Biochemist: The target is an HPt domain-containing protein from Psychrobacter: MDDTTNNNMLGQTDEEIINHEQFEDMRDLLEEDFVDLIQVYFADSKQRVAALRIAHQKDDNANGFETAHALKGASANLGTTQLVRLSSQLQEYCRERRINEQAVLIEDIAIALHRAEQEINQRLGQ

The starting nanobody, numbered sequentially along its chain, is: QVQLQESGGGLVQPGGSLRLSCAASGSLSNFLLMGWYRQAPGKQRELVAAISRRGRTGYADSVKGRFTISRDNAKNTVYLQMNSLKPEDTAVYYCTALRLTTTREYWGQGTQVTVSS

Folding the sequences together gives this model.
Amino acid sequence: MDDTTNNNMLGQTDEEIINHEQFEDMRDLLEEDFVDLIQVYFADSKQRVAALRIAHQKDDNANGFETAHALKGASANLGTTQLVRLSSQLQEYCRERRINEQAVLIEDIAIALHRAEQEINQRLGQ
Amino acid sequence: QVQLQESGGGLVQPGGSLRLSCAASGSLSNFLLMGWYRQAPGKQRELVAAISRRGRTGYADSVKGRFTISRDNAKNTVYLQMNSLKPEDTAVYYCTALRLTTTREYWGQGTQVTVSS
């Protein structure tokens, strides 16, 4: 597990952005409903990143914890494994009441979300 | 909120059959995906079978050809027909449901299946 990489936000690492098998299994099961899940996931996840920035600004570890937890769960279902790891790290820092130190991690999450969206759009032929 | 209640577990001999039921407290159309996980002692939970609200199914390799998942929308119930049961199928079986909004996943309390001679 790479818990300290300072370069994972650049897309230059070998870290898996999306678990291919899990993603394709979900796509196959949901058929045309898969597009709806993808749209909800990214709309909600973008709102969650905005909420994390606010929680950081206010030193609000409780809301940071809940928001990171929700992002982690949604990401696990879709197979966005980089986001699962990063949101899990943030959730733990919030439990330790250290959200005020995590501006870089929150921006890493925002970048990872953008990368996941680009990769998913390519897989959907957009 | 959402409640899932499993039933139909029990003790069965190898080669036998059981049918698990999962009754949901609301319409099955509220869920994109319903399914069954199982957890044997000392092991992690694993997906066994899933069915989408459109009827598409998927199975773990270890149960393919022996287990069949199905749904009855009128009864708000999902079934797992388990045939040719083996001792390695012994586990607690959990019903799960995935809701579209925020991808919230709901779990039942589990039902024990024991395959032993």

Structural biologist: All structures and binding effects here are computed, and none has been checked by experiment.

Biochemist: What does the first trial, R56K+E105L, do to the binder?

Structural biologist: It is predicted to strengthen binding and becomes the parent. K56 keeps arginine's salt bridge and backbone hydrogen bond to target D28, though not the bridge to E31. L105 rests against target N77, which glutamate only grazed, and binder L98 reaches target L37. Better packing may outweigh the lost bridge.

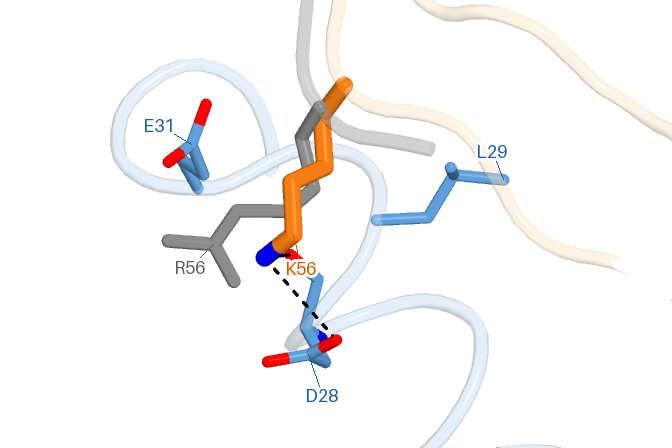
R56K beside target D28, L29 and E31, with the old side chain gray, the new orange and target residues blue. These views use one predicted model apiece and draw its polar contacts as dashes; the text counts only contacts that most of the models share.

Biochemist: What about L32R+A50E+R54I?

Structural biologist: Predicted affinity falls. I54 cannot form arginine's salt bridges to target E32 and D33. R32 pairs with target D36 but leaves L30, while binder L100 loses its packing. New contacts, including E50 against target L29, apparently do not compensate.

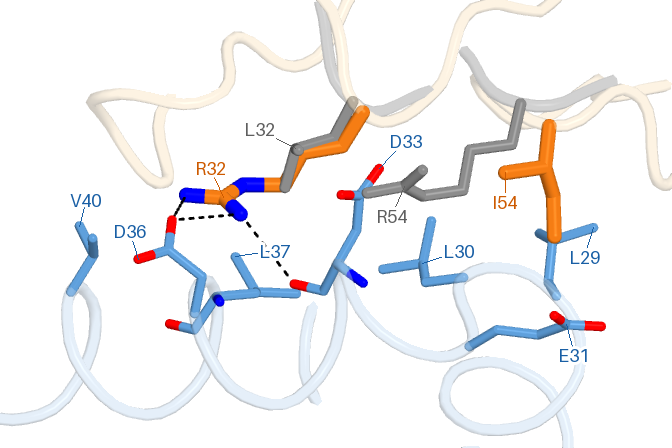
L32R and R54I near target L30, E31, D33, D36 and L37.

Biochemist: And L33F+R53K+L100Y?

Structural biologist: That is inferior by the score. F33 keeps leucine's partners, but K53 drops the salt bridge to target D33 despite retaining the charge, perhaps for lack of reach. Y100 only skims target V40, where leucine lay against D36, L37 and V40.

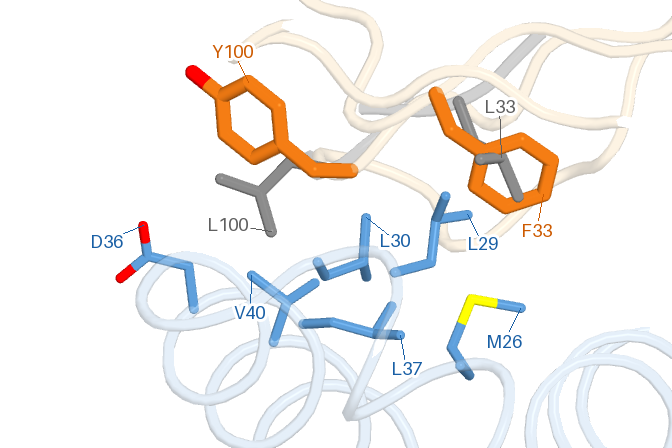
L33F and L100Y with target M26, L29, L30, D36, L37 and V40.

Biochemist: How does S29A+L32I+T103V fare?

Structural biologist: It is predicted to be tolerated, with essentially no change, so the parent stays. Binder position 29 lies off the interface, and I32 keeps leucine's contacts. V103 adds target A74 to threonine's partners, while binder L98 loses target L37.

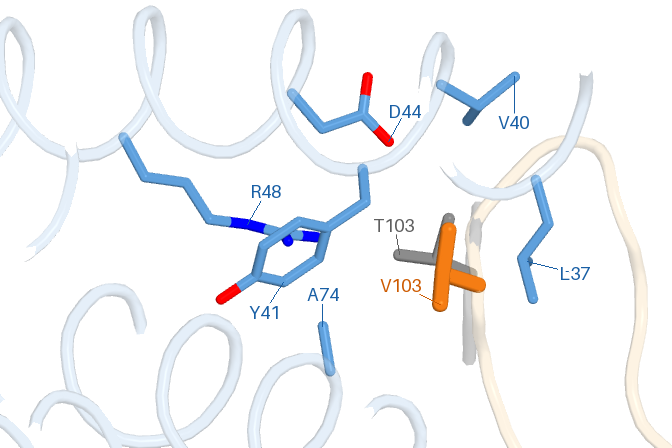
T103V among target L37, V40, Y41 and A74.

Biochemist: What happens with A50L+R54H?

Structural biologist: Predicted affinity is lower. L50 reaches target L29, but H54 replaces the salt bridges to target E32 and D33 with hydrogen bonds. Mostly neutral histidine probably suits this acidic pair less well. Binder L100 and T103 also lose target L37.

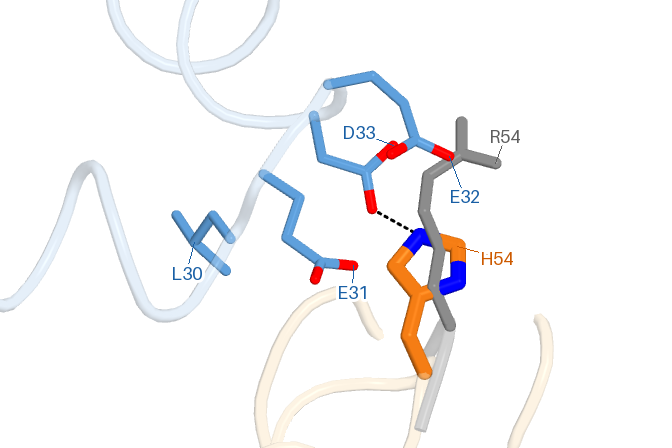
R54H beside target E32 and D33.

Biochemist: And R53G+G58K+L100I+L105N?

Structural biologist: The set is predicted to weaken binding. K58 gains a salt bridge to target D25, and N105 trades packing for a hydrogen bond to target N77. However, G53 loses the bridge to target D33, and I100 gives up nearly all of leucine's packing, losses that may matter more.

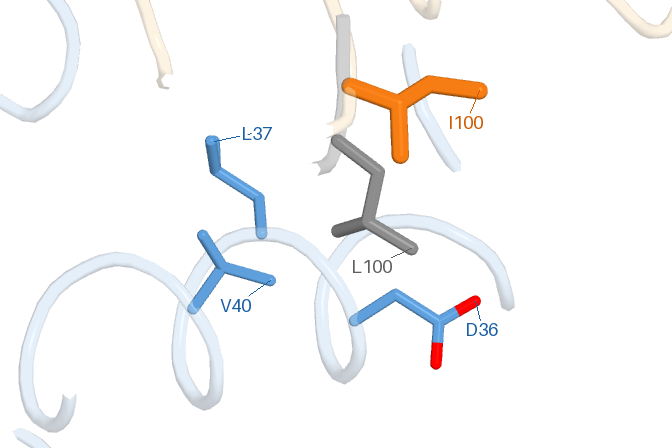
L100I beside target D36, L37 and V40.

Biochemist: What does R53G+L100E+T103V do?

Structural biologist: It is predicted to be damaging. V103 again reaches target A74, but G53 loses its salt bridge, and E100 replaces nonpolar packing with a negative charge near target D36, where repulsion is likely.

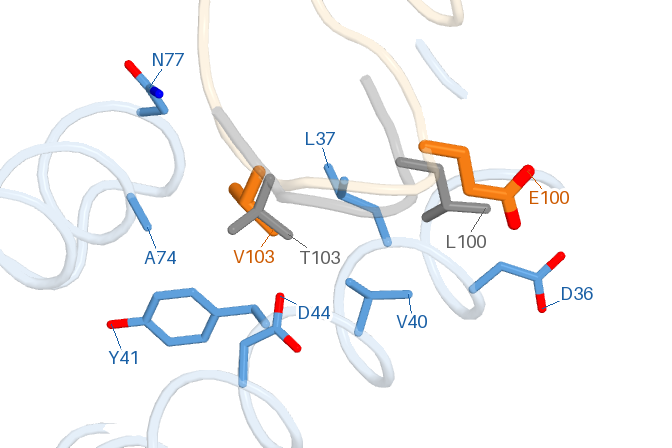
T103V and L100E with target D36, L37, V40, Y41 and A74.

Biochemist: How about F31I+L32I+G58K?

Structural biologist: Predicted affinity rises, making this the parent. Where glycine offered no side chain, K58 lies against target D25 and forms a salt bridge. Binder position 31 makes no lasting contact, and I32 keeps target L30 and D33 but loses L37. The bridge is a plausible cause, although no trial isolates it.

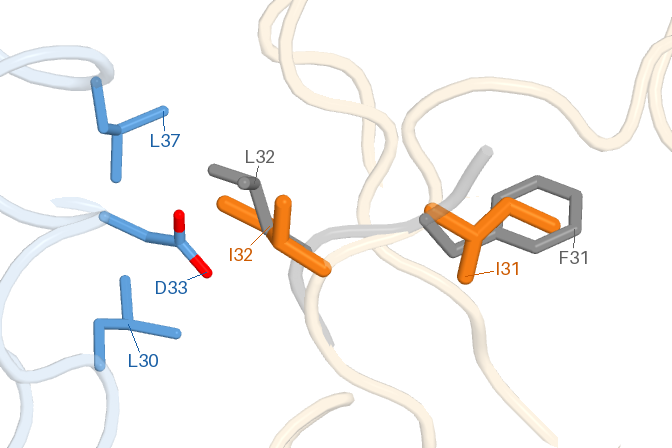
L32I and F31I with target L30, D33 and L37.

Biochemist: And L33F+R54Y+L100F?

Structural biologist: Predicted affinity falls sharply. The variant cannot be placed reliably, so its contacts are unknown. Tyrosine lacks the charge that paired R54 with target E32 and D33, and the phenylalanines may fit poorly where the leucines packed.

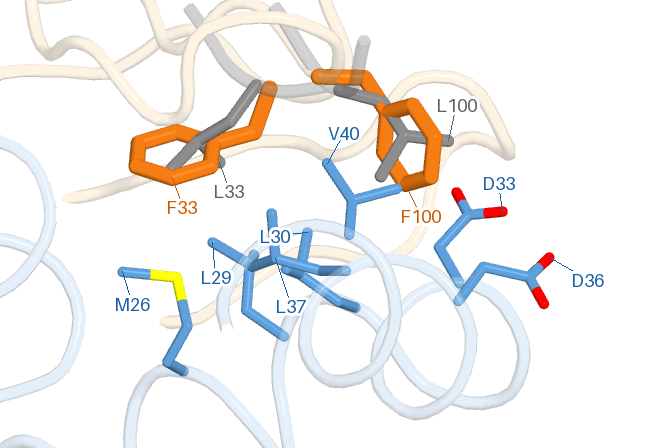
L100F and L33F with target M26, L29, L30, D36 and L37.

Biochemist: What comes of S52Y+R53V?

Structural biologist: It is far inferior by the score, again with no trustworthy binding arrangement. Valine cannot reproduce R53's bridge to target D33, and tyrosine may be too bulky where serine sat against target L29.

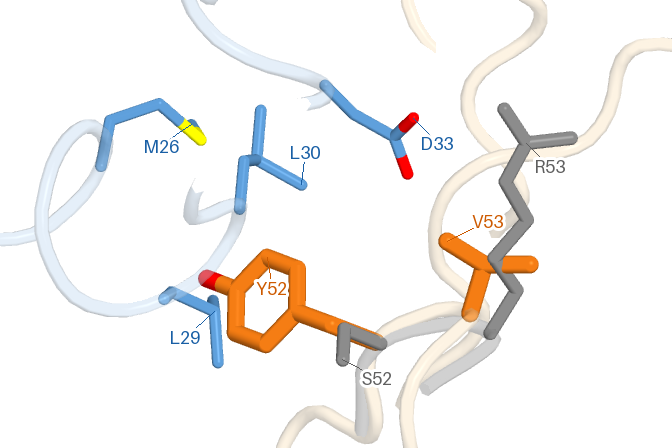
S52Y and R53V laid onto the parent's pose, near target M26, L29, L30 and D33.

Biochemist: And I32M+K56D+T57H+T101K?

Structural biologist: Predicted affinity is much lower. D56 loses lysine's hydrogen bond to the target D28 backbone and brings a like charge close to E31, probably an unfavorable exchange. M32 adds target L37, while H57 and K101 remain at the margins.

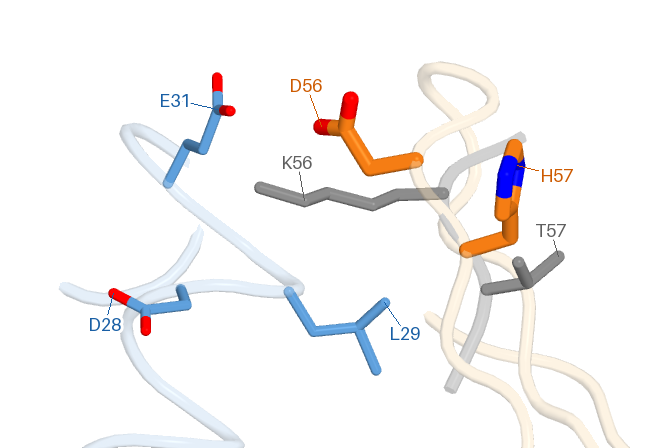
K56D and T57H near target D28, L29 and E31.

Biochemist: What about L33E+K56F?

Structural biologist: The pair is predicted to weaken binding. Binder L33 covered target M26, L29 and L30, a nonpolar patch ill suited to glutamate, which keeps only L29. F56 loses target D28, and binder R54 loses its bridge to target D33.

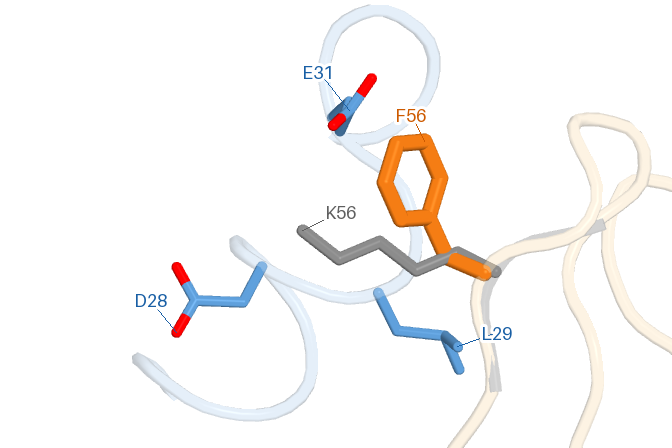
K56F beside target D28, L29 and E31.

Biochemist: How does I32F+S52G+T103S+L105V compare?

Structural biologist: It is predicted to be severely damaging. S103, a methyl group short of threonine, loses close packing with target L37, V40 and Y41 and the backbone hydrogen bond to N77. F32 leaves target L30, G52 loosens from target L29, and V105 stays peripheral. The cost is probably spread over several sites.

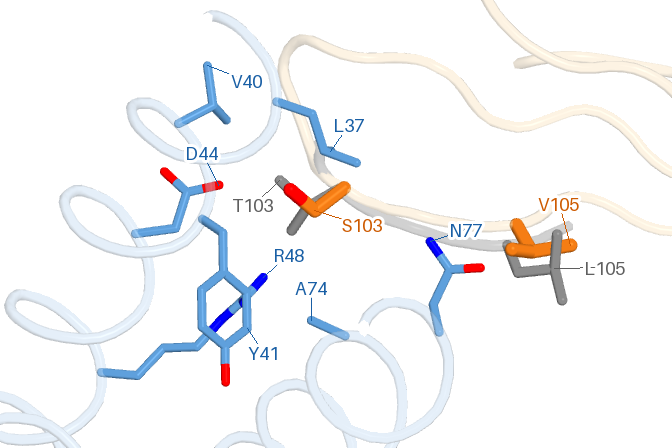
T103S and L105V with target L37, V40, Y41 and N77.

Biochemist: And S52D+T102P+T103V+L105Y?

Structural biologist: Predicted affinity falls steeply. D52 loses target L29 and adds negative charge near an acidic surface. Y105 meets target N77, but V103 keeps only target L37 and V40. Since valine retains threonine's contacts in other trials, the neighboring proline may be distorting CDR3.

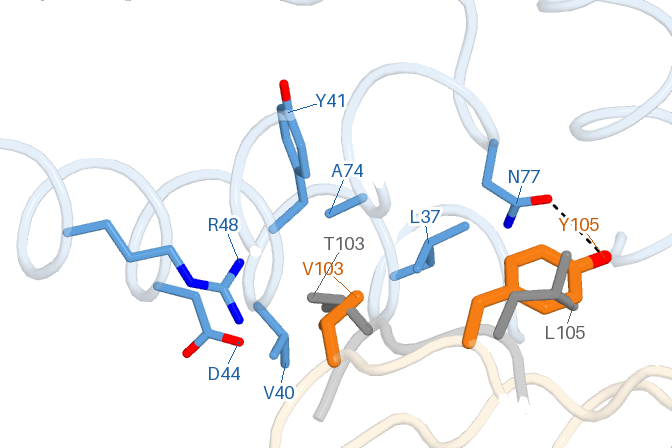
T103V and L105Y with target L37, V40, Y41 and N77.

Biochemist: What does L33F+L100I+R104K do?

Structural biologist: It is inferior by the score. All three positions keep their partners, while binder K56 loses target L29 and binder L98 gains target L37. The contacts offer no clear explanation.

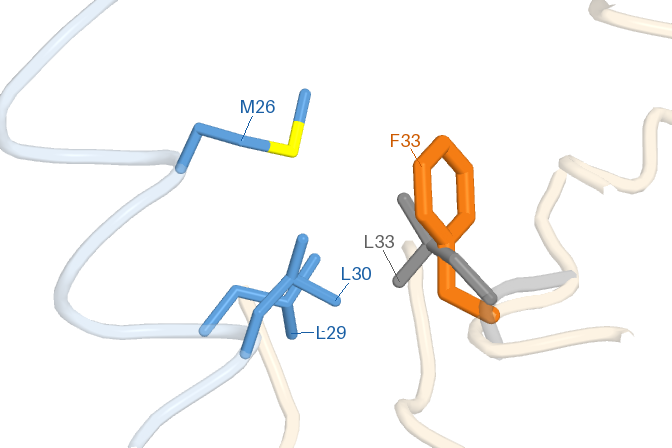
L33F beside target M26, L29 and L30.

Biochemist: And L33W+K56L?

Structural biologist: These mutations are predicted to weaken binding greatly. W33 covers the same patch as leucine, but L56 cannot make lysine's hydrogen bond to target D28. Binder R54 also switches a bridge from target D33 to E31, suggesting that CDR2 shifts.

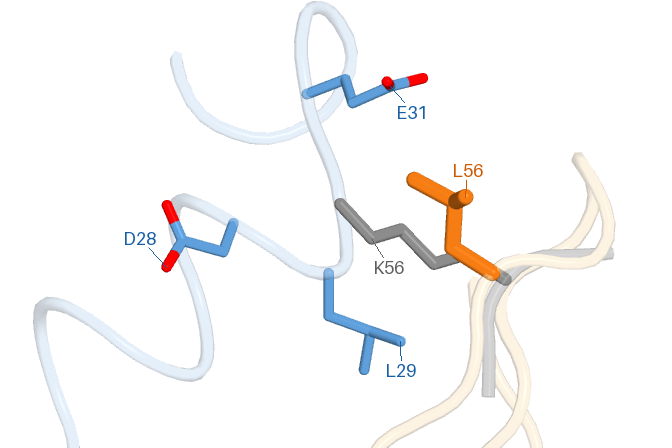
K56L beside target D28, L29 and E31.

Biochemist: What about L28I+R99D+T101S+T103V?

Structural biologist: It is predicted to be advantageous and becomes the parent. V103 swaps a hydroxyl for a methyl, keeping threonine's contacts and adding target A74. Binder positions 28 and 99 make no lasting contact, and 101 stays marginal. T103V also appears in neutral and losing trials, so it cannot take the credit alone.

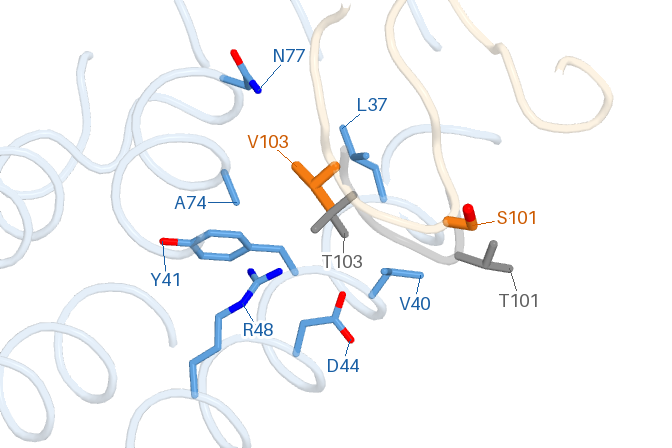
T103V and T101S with target L37, V40, Y41, D44, A74 and N77.

Biochemist: Which design is best overall?

Structural biologist: That last parent, carrying L28I+F31I+L32I+R56K+G58K+R99D+T101S+T103V+E105L, is far superior to the start by the score and has a confidently modeled interface: QVQLQESGGGLVQPGGSLRLSCAASGSISNIILMGWYRQAPGKQRELVAAISRRGKTKYADSVKGRFTISRDNAKNTVYLQMNSLKPEDTAVYYCTALDLSTVRLYWGQGTQVTVSS

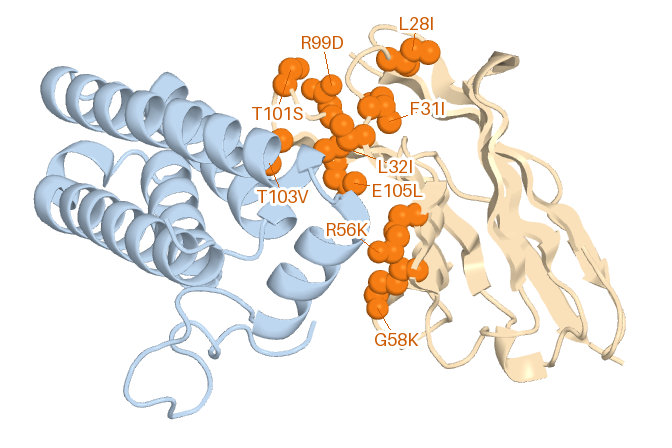
The final complex, with the target pale blue, the binder pale orange and side chains that differ from the start as orange spheres.

Biochemist: So what does this target want from a binder?

Structural biologist: The predictions favor positive charges around a compact nonpolar core, matching a largely helical site with an acidic rim. In CDR2, R53 pairs with target D33, R54 with target E32 and D33, K56 with target D28, and K58 with target D25.

For the core, they favor aliphatic side chains. In CDR1, I32 and L33 together cover target M26, L29, L30 and L37. In CDR3, L100 meets target D36 and L37, while V103 fits against target L37, V40, Y41 and A74, with a backbone hydrogen bond to N77.

Because mutations come in groups, rules for single positions are inferences. Still, the predictions favor keeping the binder's CDR2 charges, serine at 52 and a small branched residue at 103, while avoiding aromatic rings at 33 and 100, acids at 33, 52, 56 and 100, and proline at 102.